Scientist: The target is the flagellar protein FliJ from Flavobacteriaceae.

Target sequence: MKIELPYKINVHRKLCIKKDIIELNQWIDTLSALNIELEQLKLIEKQLLKNSMIETNLLGLRRKNTLVMGMLCKYEQELNTEFEYGAKEYDGLRAKEHEKKRDVFTALGQEFIQLKQMIYHNLLKYQRR

Starting minibinder sequence: GAEEIIRKIEKVLEENAALLKELYEQFPEDPDVLDLIQFHKAIVALLKLFGPAKNEKILQAILDIALDFQDYILEVRRKLK

Colleague: Every structure and effect here comes from a computer prediction, with no experiment to confirm it.

Scientist: What does A45Y do in the binder's second helix?

Colleague: It is expected to enhance affinity, and this design becomes the current lead. Alanine rests against the target's Gln40 and Ile44, whereas tyrosine lies along Glu37, Gln40 and Leu41 and hydrogen-bonds to Glu37. The binder's Ala42 also gains a backbone hydrogen bond to target Gln40. The larger side chain probably covers surface that alanine cannot reach.

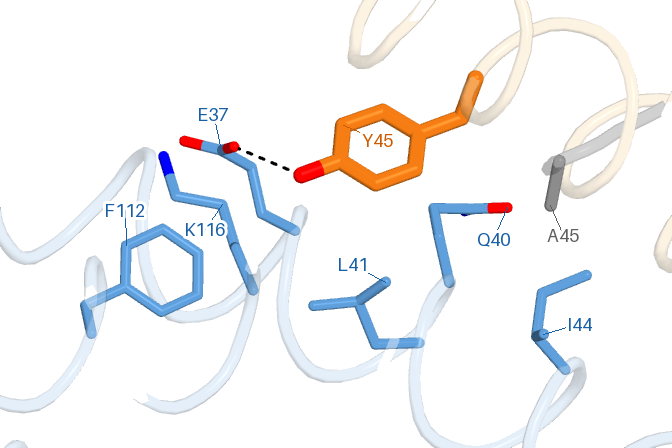
A45Y near target Glu37, Gln40, Leu41 and Ile44, with the old side chain gray, the new one orange and target residues blue. In every panel, a dashed line is a polar contact in that particular model; the text goes by what most predictions agree on, which may be fewer bonds.

Scientist: And L46A, right next door?

Colleague: Computed binding goes up sharply, so the mutation is kept. Leucine touches the target's Ile44 and Leu123, and alanine only Ile44. The binder's Tyr45 loses its hydrogen bond but reaches target Leu43, while binder Ala42 trades its hydrogen bond and Ile44 contact for the target's Gln47 and Leu48. Leucine may have been too bulky to let the helix settle.

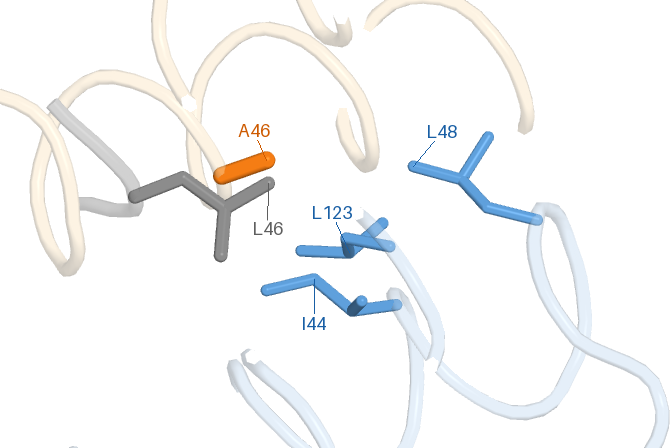
L46A with target Ile44, Leu48 and Leu123.

Scientist: How does Q38S+I58Y compare with that?

Colleague: The pair is predicted to be harmful and is dropped. Ser38 hydrogen-bonds to target Gln47, which glutamine only grazed. In the third helix, Tyr58 meets the target's Tyr120, Leu123 and Leu124 as isoleucine did, but the binder's loop residue Asn55 loses its hydrogen bond to Tyr120. The ring may crowd that spot, though either mutation could be responsible.

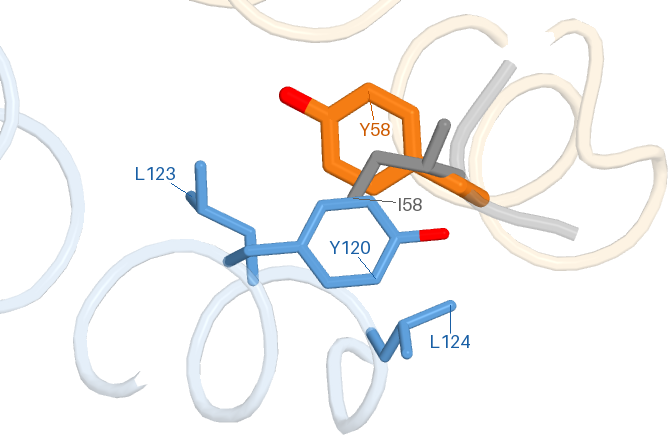
I58Y with target Tyr120, Leu123 and Leu124.

Scientist: What happens with Y45E?

Colleague: Computed binding goes down steeply, so tyrosine stays. Glutamate hydrogen-bonds to target Gln40 but gives up the ring's packing across Gln40, Leu43 and Ile44, and binder Phe50 parts from target Leu41. A negative charge probably suits this partly hydrophobic patch poorly, especially with the target's Glu37 nearby.

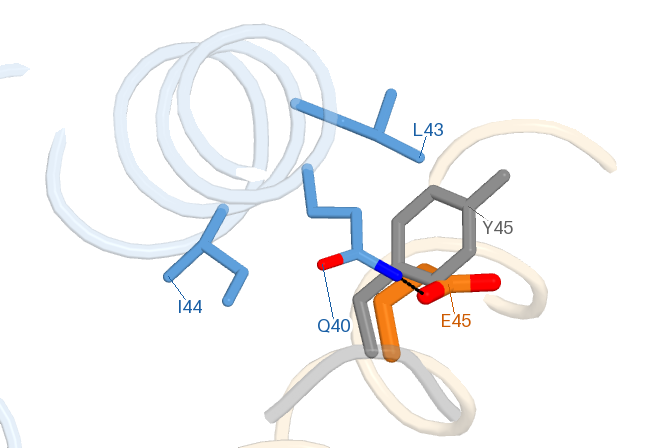
Y45E with target Gln40, Leu43 and Ile44.

Scientist: What about F39K+L49I, both in the second helix?

Colleague: Together they are predicted to be helpful, and both join the current lead. Lys39 keeps phenylalanine's target partners, Gln47 and Leu48, and Ile49 keeps leucine's, Glu37 and Leu41. What is new is that binder Ile43 reaches target Leu48. That suggests a snugger fit, but neither mutation can be credited alone.

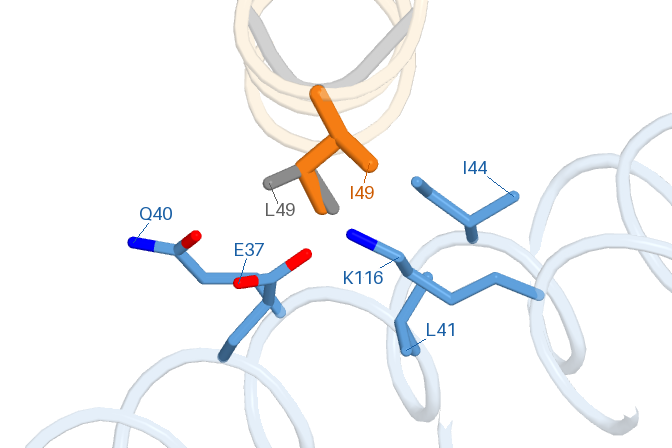
L49I with target Glu37, Leu41 and their neighbours.

Scientist: Then I49M+D68T?

Colleague: This design is expected to reduce affinity greatly and is set aside. Met49 keeps the target's Glu37 and Leu41 and adds Lys116, while binder Phe50 loses Leu41. In the third helix, Thr68 still hydrogen-bonds to target Tyr126, but lacks aspartate's salt bridge to Arg128 and hydrogen bond to the Arg129 backbone. Losing that hold on the target's tail is a plausible cause, although methionine may contribute.

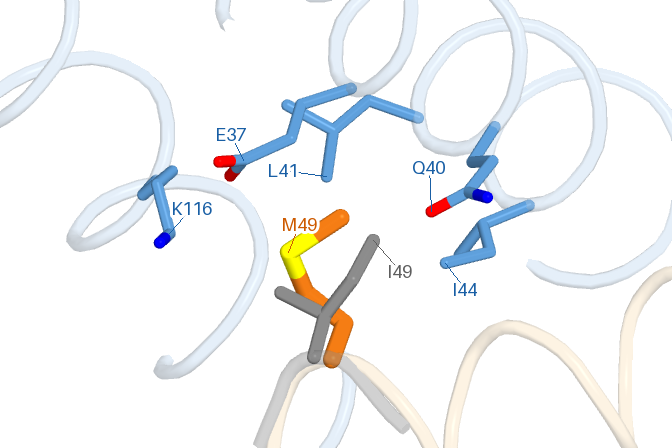
I49M with target Glu37, Leu41 and Lys116.

Scientist: What does Y24K do in the first helix?

Colleague: It is predicted to be harmless, with no gain, so the current lead stands. Neither side chain makes lasting contact with the target, which probably explains the indifference.

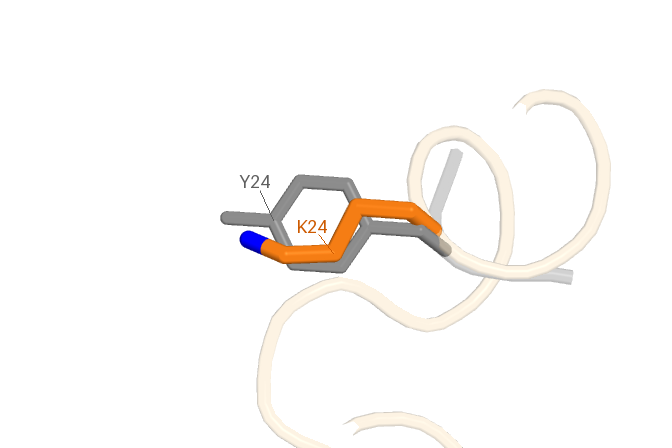
Y24K, with no target residue close enough to draw.

Scientist: And Q38E?

Colleague: Computed binding stays about level, and glutamine is retained. Both residues merely brush the target's Leu43 and Gln47, so the added charge seems to have little to act on.

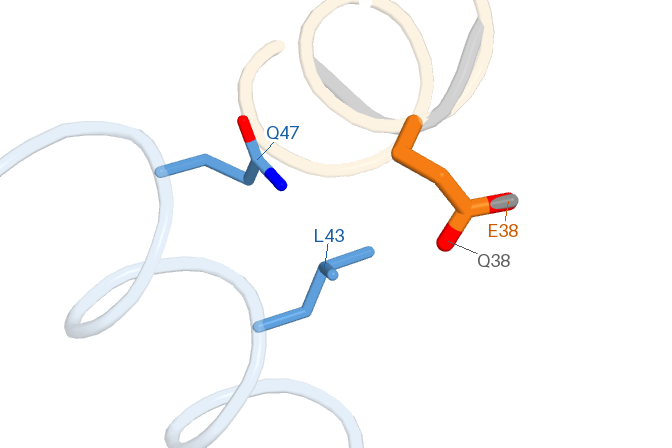
Q38E with target Leu43 and Gln47.

Scientist: How does I43F fare?

Colleague: It is predicted to be very harmful, so isoleucine remains. Phenylalanine still touches target Leu48, but binder Lys39 leaves that leucine and sits near the like-charged target Lys50. Binder Asp68 also loses its hydrogen bond to target Arg129. The bulkier ring may shift the whole binder, at a cost that a new salt bridge from binder Asp71 to target Arg128 does not repay.

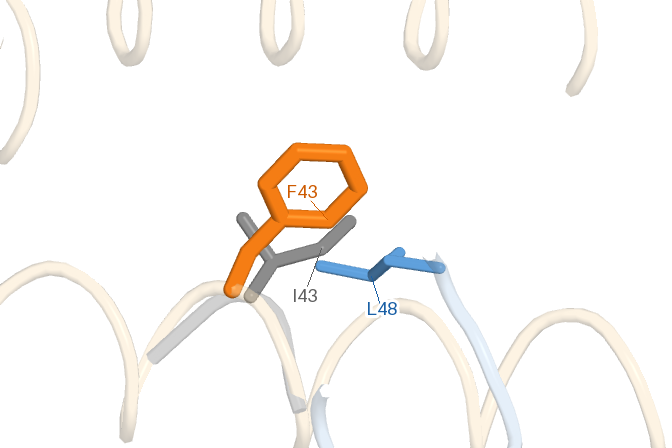
I43F with target Leu48.

Scientist: Suppose we take Q38E+D64N?

Colleague: Expected affinity is essentially unchanged, and neither is adopted. Glu38 again skims the target's Leu43 and Gln47, while Asn64 lies against its Tyr126 and Arg128 just as aspartate did. The charge at binder position 64 appears dispensable, despite the nearby arginine.

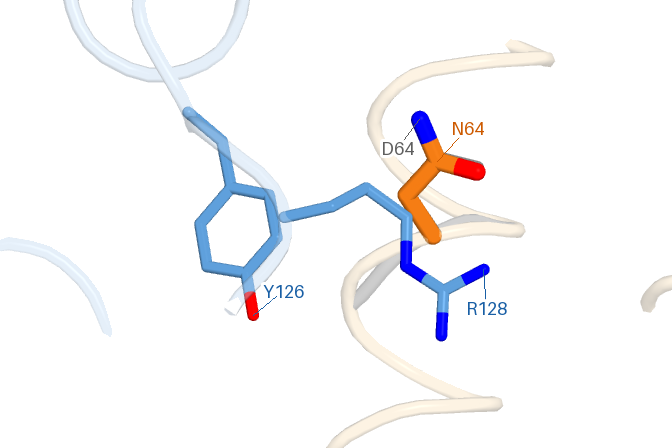
D64N with target Tyr126 and Arg128.

Scientist: What comes of Y45R+K57R?

Colleague: Computed binding goes down, leaving the current lead in place. Arg45 keeps the target's Gln40 and Ile44 but misses Leu43, and binder Phe50 loses target Leu41. Arg57 settles against target Leu124, which lysine hardly reached. Losing the aromatic ring may outweigh that gain, though the two effects are not separated.

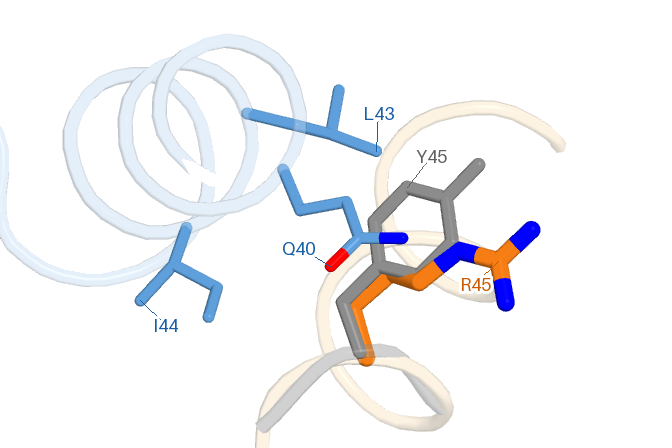
Y45R with target Gln40, Leu43 and Ile44.

Scientist: And F69H, in the third helix?

Colleague: It is predicted to be harmless but no improvement, so it is left out. Although it adjoins the binder's Asp68, neither phenylalanine nor histidine steadily engages the target.

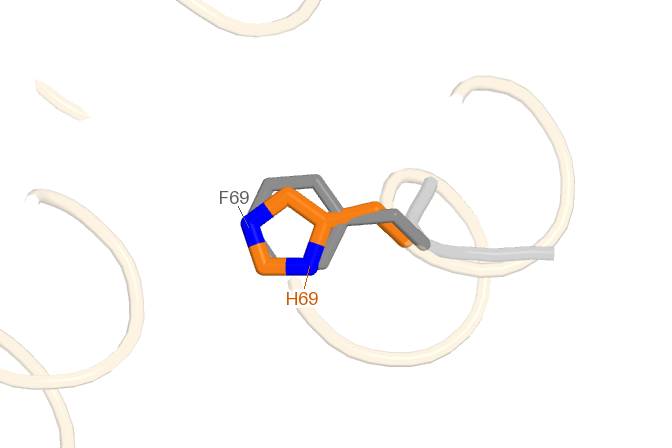
F69H, with no target residue near enough to show.

Scientist: What about A42I+D68V?

Colleague: The pair is expected to reduce affinity severely and is discarded. In the current lead, Ala42 nestles among the target's Leu43, Gln47 and Leu48, and Asp68 holds its tail. The variant cannot be placed reliably on the target, so its contacts are unknown. Isoleucine may be too large, and valine's side chain cannot form aspartate's polar bonds, but both explanations are inferences.

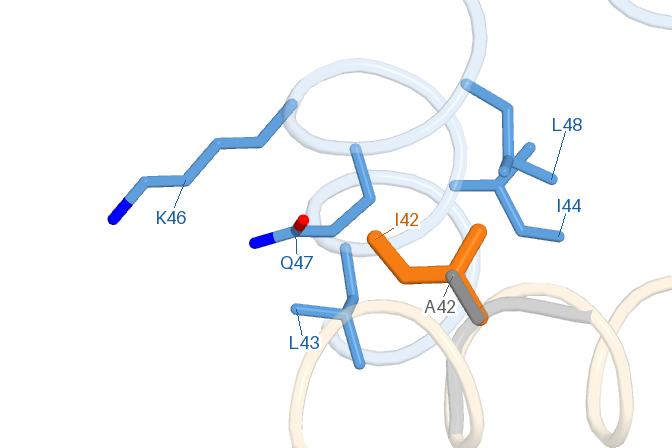
A42I laid onto the earlier design's pose, with target Leu43, Gln47 and Leu48.

Scientist: What does adding a hydroxyl with F50Y do?

Colleague: Computed binding holds roughly steady, and phenylalanine stays. Phe50 sits among the target's Leu41, Lys116, Ile119, Tyr120 and Leu123. Tyrosine keeps Ile119, Tyr120 and Leu123 and exchanges the remaining packing for a hydrogen bond to the Lys116 backbone, apparently an even trade.

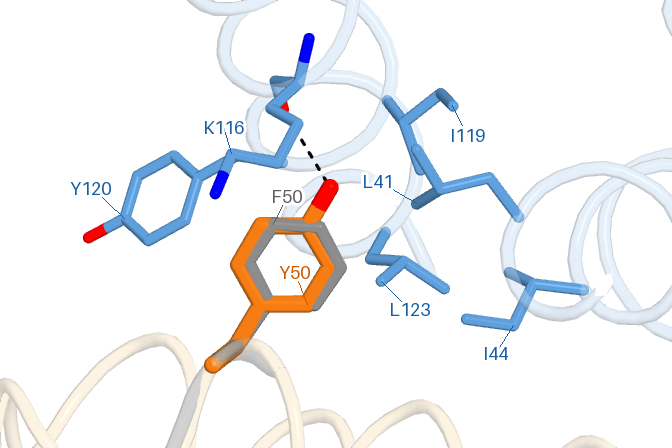
F50Y with target Leu41, Lys116, Ile119, Tyr120 and Leu123.

Scientist: And F50N at the same position?

Colleague: Computed binding goes far down, so it is not kept. Of the ring's target partners, asparagine retains only Tyr120. Binder Ile49 also loses target Glu37, and binder Asp68 loosens its hold on the tail. A small polar side chain probably leaves this hydrophobic pocket underfilled.

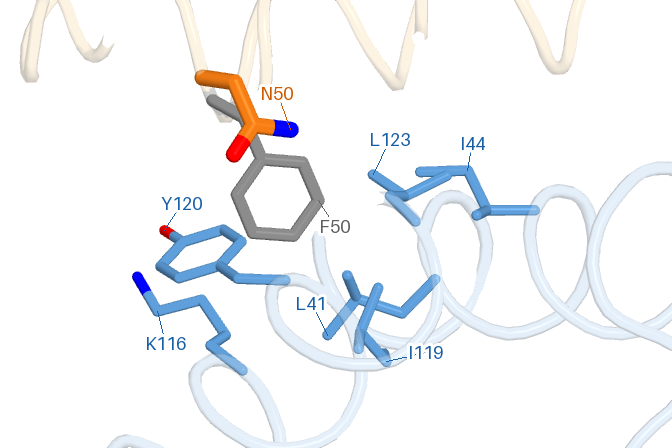
F50N with target Leu41, Ile119, Tyr120 and Leu123.

Scientist: How about K39S?

Colleague: It is predicted to be harmless, without displacing the current lead. Serine replaces lysine's packing against the target's Gln47 and Leu48 with a hydrogen bond to Gln47, and binder Gln38 now leans on that residue too. These changes seem to balance.

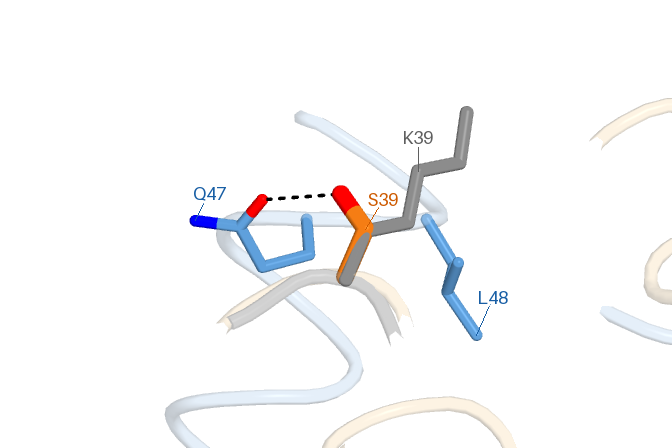
K39S with target Gln47 and Leu48.

Scientist: What if the ring moves over by one position, with I49F+F50Q?

Colleague: That is predicted to be strongly harmful, and neither mutation is kept. Phe49 adds the target's Gln40 and Tyr120 to isoleucine's contacts, and both new residues hydrogen-bond to Tyr120 through their backbones. But Gln50 abandons the rest of the pocket, and the binder's Asn55 and Asp68 lose their hydrogen bonds to target Tyr120 and Arg129, respectively. A ring at 49 apparently cannot stand in for one at 50.

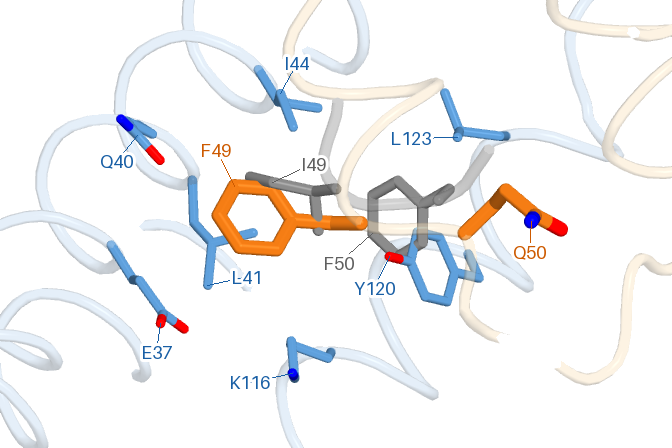
I49F+F50Q with target Glu37, Gln40, Leu41, Tyr120 and Leu123.

Scientist: Which design ranks highest overall?

Colleague: The one carrying F39K+A45Y+L46A+L49I. Its computed binding is far above the starting design's, and its interface is predicted with confidence.

Its sequence: GAEEIIRKIEKVLEENAALLKELYEQFPEDPDVLDLIQKHKAIVYALKIFGPAKNEKILQAILDIALDFQDYILEVRRKLK

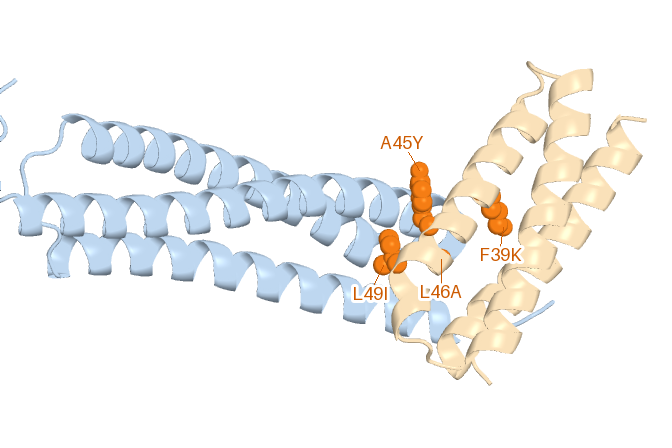
The final complex, with the target pale blue, the binder pale orange and side chains that differ from the start as orange spheres.

Scientist: So what does this target want from a binder?

Colleague: The predictions favor a second helix that mixes large and small side chains. They prefer tyrosine at 45, across the target's Gln40, Leu43 and Ile44, beside a small alanine at 46. Position 50 does best with phenylalanine or tyrosine against the target's Ile119, Tyr120 and Leu123. The binder's Ala42, Ile43 and Ile49 complete that face, though 42 and 49 change only alongside other mutations.

Beyond that helix, the favored design has Asn55 hydrogen-bonded to target Tyr120, Ile58 against the neighbouring leucines, and Asp68 holding the target's Tyr126, Arg128 and Arg129. Support for these is less direct, since none is mutated alone. Binder positions 24, 38, 39, 64 and 69 each accept a substitution with little predicted effect.

The predictions argue against extra bulk at 43 or 46, glutamate at 45, and an amide in place of the ring at 50. More tentatively, they disfavor enlarging 42 or 58, putting arginine at 45, or removing the acid at 68. They also suggest that a new hydrogen bond does not make up for losing an aromatic ring at 45 or 50.